# A three-helix minibinder on a Treponema glycoprotease family protein

## The surface being covered

The binder covers a patch built from two helices of the target and the strand and loop that lead into the first of them. The middle of the patch is oily and its rim is charged. The target is a glycoprotease family protein from Treponema, and the sequence used may be only one of its domains. The binder is a 70-residue minibinder with three helices.

Target sequence: MNIVCIDTCFSSVAITAQGNAGTFTSVFTPAKARHSAILIPAIETAVKQAGFSINETDVLVCPQGPGGFTGLRLAYSTAKAIQLQTNARFFCVSILEALCSKYGDKNQFLSVIDAKRDCFYVQAFENKKPISEAFDIRAEDALKLIDKNKKTIICGFGTEKFNEEAGASIESNNITLIEADKETLSKTLLDCFLTNKNCKKVEDHEGPVYIRKSDAEY

Starting binder sequence: MDELLDRAFDALEAGDAEAFFDLMDELFLIYFDDLKAEYAAQYADDPEKRARFDREFSEYAERMRRRRRQ

A model of the two together, with the target as the first chain:
């Protein structure tokens, strides 16, 4: 089974491909304006290492979000274009859930992604199961989603900023902060897909989840 | 965002995957030299990996130029 995960949401173009030759991740960090230009060659590089070509793709995986409009649209559109030329099934994975899948344990977990404007995309979990919806809220309000008397991992992108903006609200011996690795997010998404039997299949009329539109629109 | 990228998205919304890939390939060709330089820097301490990717970028560019002339 030939699988490709496409991530263009952050500072990198990261492709993880899995096929008969194994699992390979290709990461390029070009200037932001060139993310779209490197994407197809990056996919071809990753799938070739995994032992297949783009037209032999069986499964496509993209981030569902949350994230910036432009990055999510680029990954989604590229996956849809590949799907139109193949019979590949297309699935999406929440970035907030994928972070918990990789970095979480039996304790409380708060996924966080810097959403700008003093807000964060957040979701709370316990024992790797969601205990809240996903929100776009301030750091101090995000801490209301967890029980401060329990061990908690706060993990994602922008955790130093989260810590600073949470202020006194985050002062607890029960909290551990982990900055996730943006360059391996495509692998994290793929692994979450492989272990989560309930991943959302993308229907023809569906797009990615945009909790907040991209900065280009505001 | 590049005008070519917007046209690629429009082509895909119209169901034209071939046009999408053609426009994405045009974007690659426009930025080819810059992308080679950024890639070479990224793998500066792995000469075999750098050489392989440089060859593959050149082969990809040659294939795309050939296809666009047809």
């Amino acid at each position: 089974m030939n699988i490709v995960c496409i991530d263009t949401c952050f500072s990198s173009v990261a492709i993880t491909a899995q096929g008969n030759a194994g699992t390979f991740t290709s990461v390029f960090t070009p200037a932001k304006a060139r993310h779209s230009a490197i994407l197809i060659p990056a996919i071809e590089t990753a799938v070739k290492q995994a032992g297949f070509s783009i037209n032999e793709t069986d499964v496509l995986v993209c981030p569902q979000g949350p994230g910036g409009f432009t990055g999510l649209r680029l990954a989604y559109s590229t996956a849809k274009a590949i799907q139109l030329q193949t019979n590949a099934r297309f699935f999406c994975v929440s970035i907030l859930e994928a972070l918990c899948s990789k970095y979480g344990d039996k304790n409380q977990f708060l996924s966080v992604i810097d959403a700008k404007r003093d807000c964060f995309y957040v979701q709370a979990f316990e024992n790797k199961k969601p205990i809240s919806e996903a929100f776009d809220i301030r750091a101090e309000d995000a801490l209301k989603l967890i029980d401060k008397n329990k061990k908690t991992i706060i993990c994602g992108f922008g955790t130093e900023k989260f810590n600073e903006e949470a202020g006194a609200s985050i002062e607890s011996n029960n909290i551990t902060l982990i900055e996730a690795d943006k360059e391996t997010l495509s692998k994290t998404l793929l692994d979450c897909f492989l272990t989560n039997k309930n991943c959302k299949k993308v229907e023809d009329h569906e797009g990615p989840v945009y909790i907040r539109k991209s900065d280009a629109e505001y | 965002m590049d005008e070519l990228l917007d046209r690629a998205f429009d082509a895909l919304e119209a169901g034209d995957a071939e046009a999408f890939f053609d426009l994405m390939d045009e974007l690659f060709l426009i930025y080819f030299d810059d992308l080679k330089a950024e890639y070479a820097a990224q793998y500066a301490d792995d000469p075999e990996k750098r050489a392989r990717f440089d060859r593959e970028f050149s082969e990809y560019a040659e294939r795309m130029r050939r296809r666009r002339r047809q």

Every structure here, and every change in binding, is a model's prediction; none of it is a laboratory measurement.

On the target, V27 and F28 end the strand, T29 to R34 form the loop, S36 to Q49 lie along the first helix, and T70 to Q85 along the second. The binder's helix 1 rests on the second target helix, its helix 2 crosses the whole patch, and its helix 3 follows the first target helix. Each variant below is compared with the template, the best design so far.

## Binder helices 1 and 2 over the second target helix

The first variant is F9Y. F9 sits on binder helix 1 and packs against target R73, L74 and S77. The replacement is neither favored nor disfavored by the calculation, so the template keeps F9. Y9 still lies on R73 and S77 but no longer on L74. Probably the aromatic ring matters more here than the added hydroxyl.

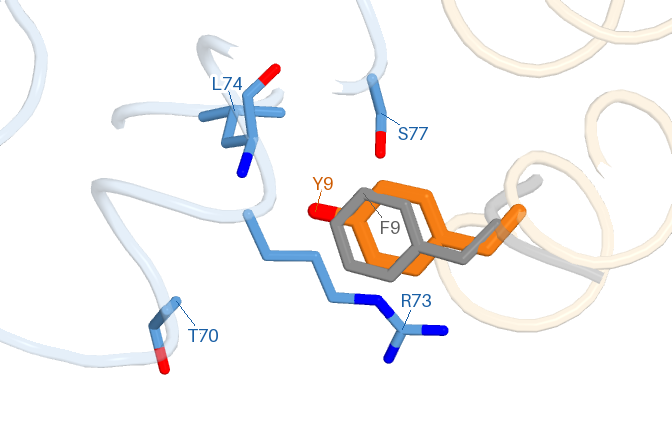
Binder position 9 in F9Y, with the old side chain in gray, the new one in orange and target residues T70, R73, L74 and S77 in blue. Throughout, dashed lines are the polar contacts of just the one model drawn; the text goes by what most predictions agree on, which may be fewer bonds.

The next variant carries two replacements on binder helix 2, F20S and L27V. F20 packs on target S77, T78 and A81, and L27 packs on A37. The pair is strongly disfavored by the calculation, and the template stands. Neither S20 nor V27 is placed with confidence. Losing the large ring at position 20 is a likely cause, but this variant alone cannot separate the two replacements.

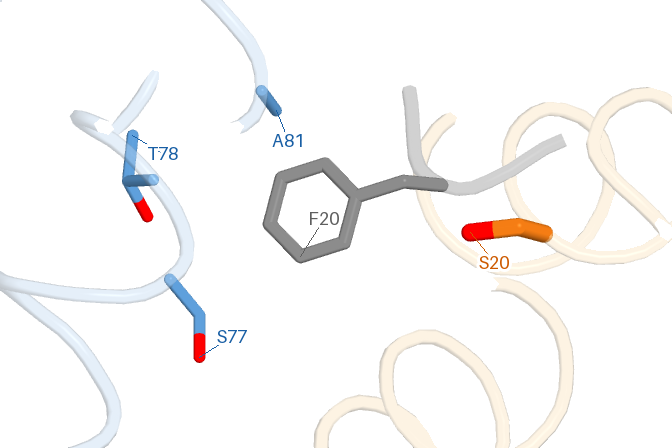
F20S laid onto the earlier design's pose, beside target residues S77, T78 and A81.

## Binder helix 3 beside E44

R63, on binder helix 3, forms a salt bridge with target E44. In the R63N variant, a shorter, uncharged side chain takes its place. By the model, this variant is less likely to bind, and R63 stays. N63 finds no lasting contact with the target, and the salt bridge between binder E13 and target R73 disappears too. The simplest inference is that E44 misses its positive partner.

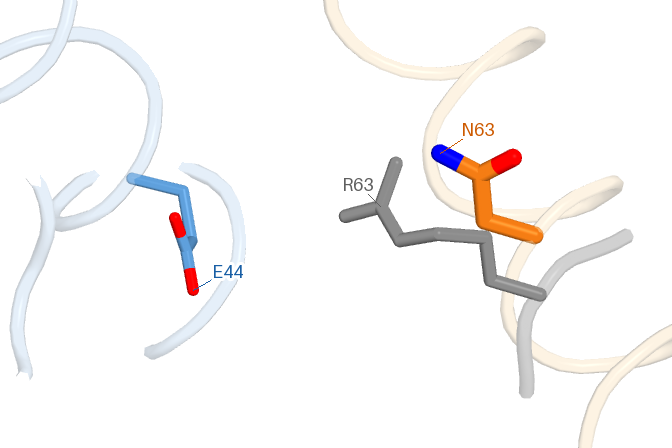
R63N on binder helix 3, facing target residue E44.

R63W puts a large aromatic residue at the same place, again in exchange for the salt bridge with E44. The calculation disfavors it heavily, and the template is unchanged. W63 makes no stable contact with the target. Size and aromaticity do not seem to make up for the missing charge.

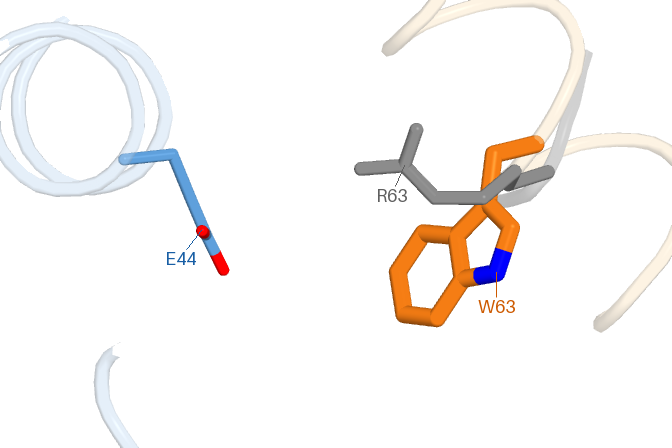
R63W on binder helix 3, facing target residue E44.

With R63H the replacement is a smaller ring that is only partly charged near neutral pH, and the same salt bridge is at stake. This variant is much less likely to bind, by the model, so R63 remains. H63 also fails to hold on to the target, which fits a need for a long side chain with a full positive charge.

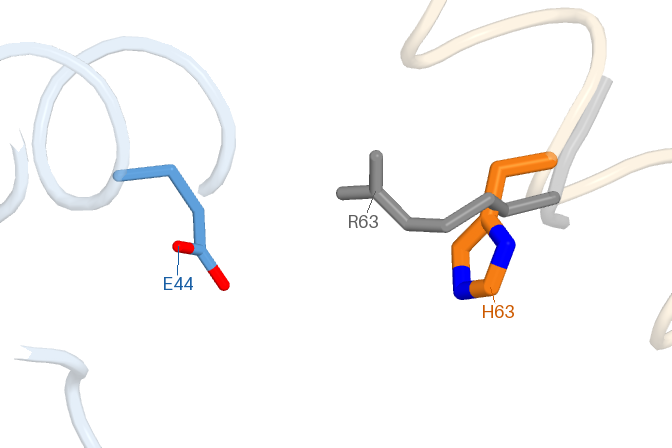
R63H on binder helix 3, facing target residue E44.

One step back along helix 3, F57 packs on target F28, I38 and P41. The F57K variant places a charged chain there. It is strongly disfavored by the calculation and is not carried forward. K57 has no reliable predicted position. A likely reason is that a positive charge is poorly suited to such an oily pocket.

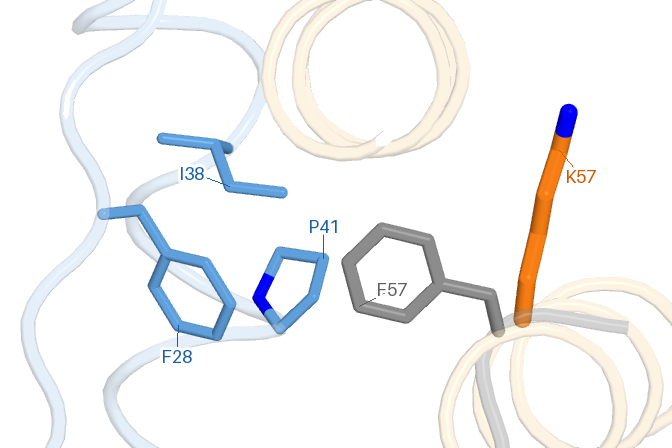
F57K laid onto the earlier design's pose, beside target residues F28, I38 and P41.

## The loop from T29 to R34

This variant combines F9Y, already seen alone, with E38D on binder helix 2. E38 packs on target P30, hydrogen-bonds to the backbone of A31 and forms a salt bridge with R34; F9 touches R73, L74 and S77. Together the replacements are favored by the calculation, and the template now carries Y9 and D38. D38 gives up the salt bridge, but its side chain hydrogen-bonds to the backbone of A31, K32 and A33. Since F9Y alone changes little, E38D probably accounts for much of the gain, perhaps because the shorter acid suits the loop's exposed backbone.

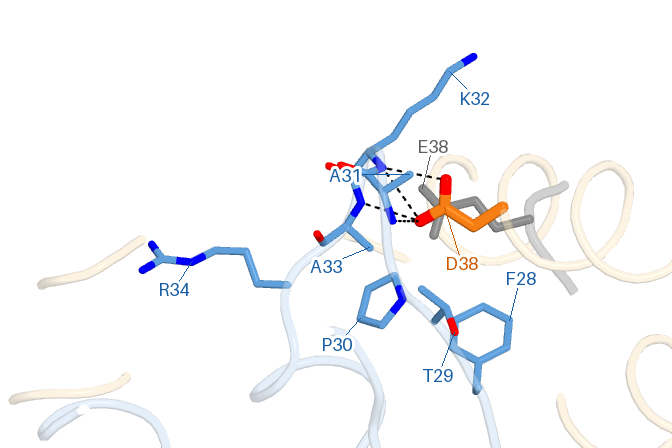
E38D on binder helix 2, against target loop residues T29 to R34 and F28.

D38M then swaps that acid for an oily, uncharged chain, putting the new backbone hydrogen bonds at risk. The model sees no real difference in binding, and D38 is kept. M38 packs on F28, T29 and P30. Elsewhere, binder D34 gains a salt bridge with target R34, and Q42 a hydrogen bond to the backbone of V27. Oily contact may offset the lost polar ones, so an acid at 38 looks useful but not essential.

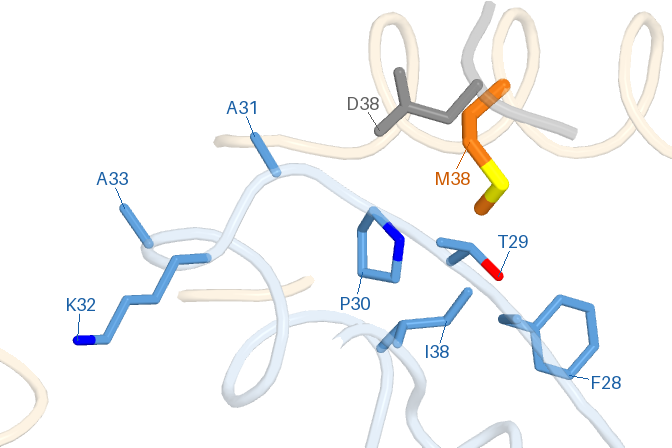
D38M on binder helix 2, with target residues F28 to A33 and I38.

## Across the patch, from T45 to S77

E56, on binder helix 3, hydrogen-bonds to target T45. E56R reverses its charge. Predicted binding is about level with the template, which keeps E56. R56 packs on T45 instead of hydrogen-bonding to it. Contact with T45 survives in another form, which may be why the change of charge costs so little.

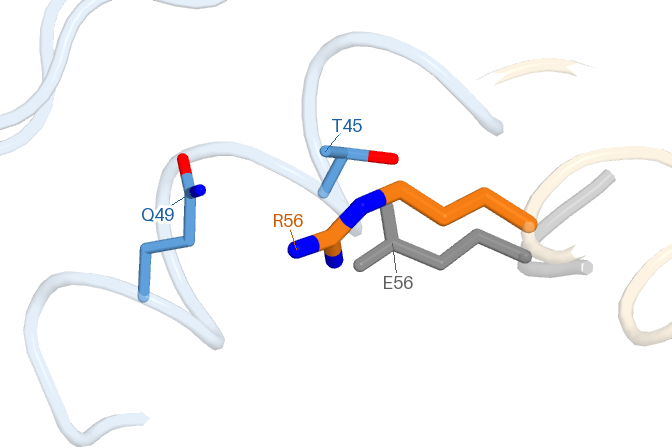
E56R on binder helix 3, near target residues T45 and Q49.

F20I returns to the residue that packs on S77, T78 and A81, this time as a single replacement. By the model, the variant is far less likely to bind, and F20 stays. I20 only grazes S77, and several helix 1 contacts go as well: L5 with S36, Y9 with S77, and L12 with A81. Isoleucine is oily but smaller and not aromatic, so this spot seems to need the full ring.

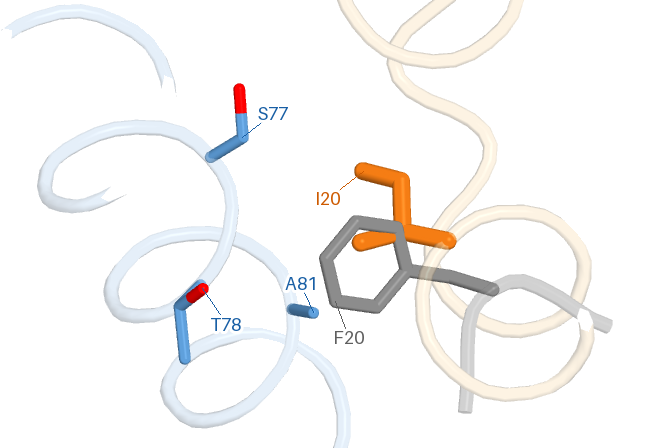
F20I on binder helix 2, beside target residues S77, T78 and A81.

F53, on helix 3, has only slight contact with target S26, V27 and T45. The F53L variant trims the ring to a smaller oily chain. It scarcely moves the prediction, and the template retains F53. L53 has no steady contact with the target, while binder Y31 gains a hydrogen bond to R34. A residue that contributes so little contact probably has little to lose.

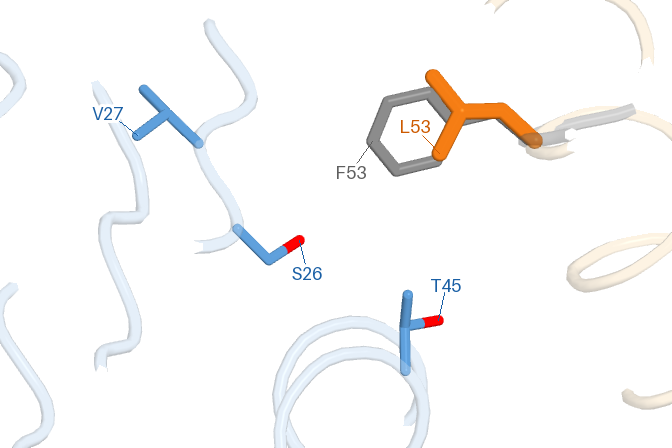
F53L on binder helix 3, near target residues S26, V27 and T45.

At the start of binder helix 2, A17 packs on target A81, L84 and Q85. A17V adds a little bulk. The calculation is indifferent to it, and A17 is retained. V17 touches the same three residues, though binder L12 loses K80. There appears to be room for the larger side chain, but no clear benefit from it.

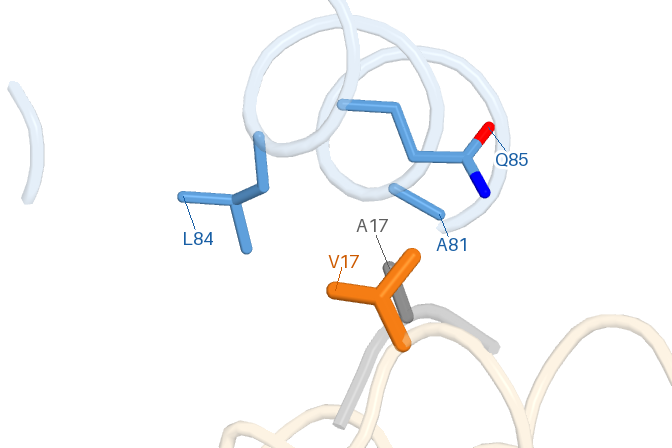
A17V on binder helix 2, against target residues A81, L84 and Q85.

## The center of binder helix 2, near I40

D25 lies close to target I40 but hardly meets it. D25N removes the negative charge and keeps nearly the same size. This variant is favored by the calculation, and N25 joins the template. N25 meets I40 just as lightly. Y31 gains a hydrogen bond to R34 and F57 gains contact with T45, while F28 of the binder loses A37. These shifts do not clearly explain the gain; losing a charge beside an oily residue may help.

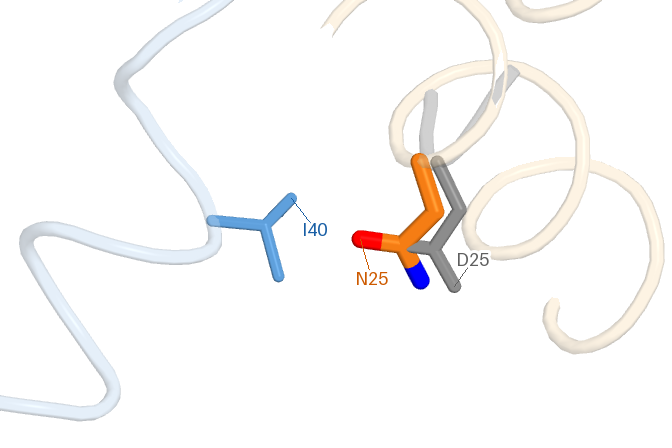
D25N on binder helix 2, beside target residue I40.

## Helix 1 again, then the strand end

Y9, now in the template, packs on target R73 and S77. Y9I replaces the ring with a branched oily chain. The variant is less likely to bind, by the model, and Y9 stays. I9 keeps R73 but loses S77. With F9 and Y9 predicted to be nearly equal, an aromatic ring seems to be what this position needs.

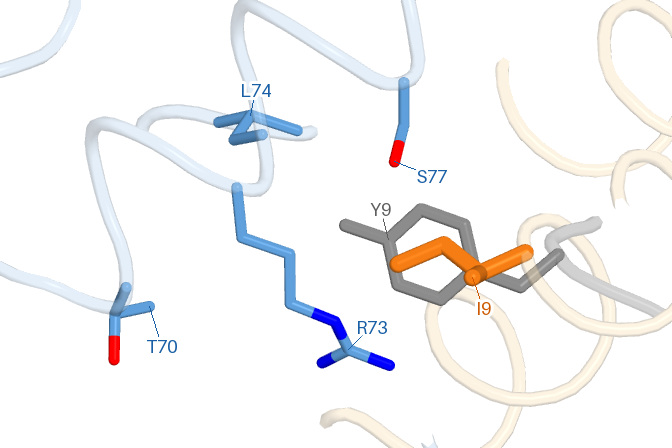
Y9I on binder helix 1, with target residues T70, R73, L74 and S77.

L35, on binder helix 2, packs on target A33, A37 and I38. L35F brings in a larger, aromatic side chain. The calculation favors it, and F35 enters the template. F35 leaves A33 and A37, keeps I38 and reaches F28. Nearby, L27 gains A37 and R52 gains a hydrogen bond to T45, while F57 loses I38. Contact between two aromatic residues, F35 and target F28, is a plausible source of the gain.

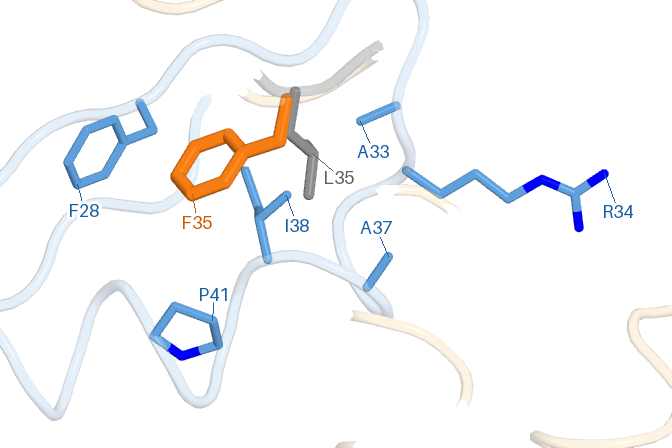
L35F on binder helix 2, with target residues F28, A33, R34, A37, I38 and P41.

## The overall best design

The best design is this last template, which carries F9Y, D25N, L35F and E38D. By the model, it is far more likely to bind than the starting design.

Final binder sequence: MDELLDRAYDALEAGDAEAFFDLMNELFLIYFDDFKADYAAQYADDPEKRARFDREFSEYAERMRRRRRQ

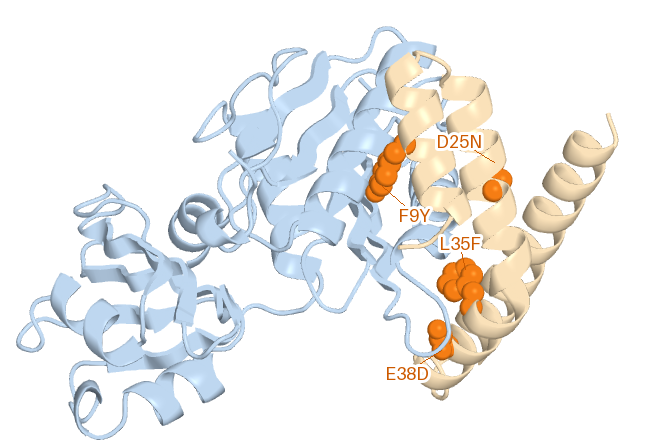
The whole complex, with the target in pale blue, the binder in pale orange and the side chains that differ from the start as orange spheres.

## What this target wants from a binder

The predictions favor a large aromatic residue at binder position 20, over S77, T78 and A81; isoleucine alone is a poor substitute. Position 9, over R73 and S77, also favors a ring, with F and Y about equal and I worse. Around target F28, the predictions favor F at 35 over L, and they speak against a lysine at 57.

At position 63, arginine opposite E44 is favored over N, W and H. Along the loop, D38 probably improves on E38, although that gain arrived together with F9Y, and M38 does about as well as D38. An uncharged N at 25 is preferred to D, for reasons the contacts leave open.

Positions 17, 53 and 56 tolerate the replacements tried, so they offer freedom more than grip. The main things to avoid are shrinking the ring at 20, putting a charge into the oily pocket at 57, and leaving E44 without its positive partner. L27 was changed only alongside F20, so its own weight remains unknown.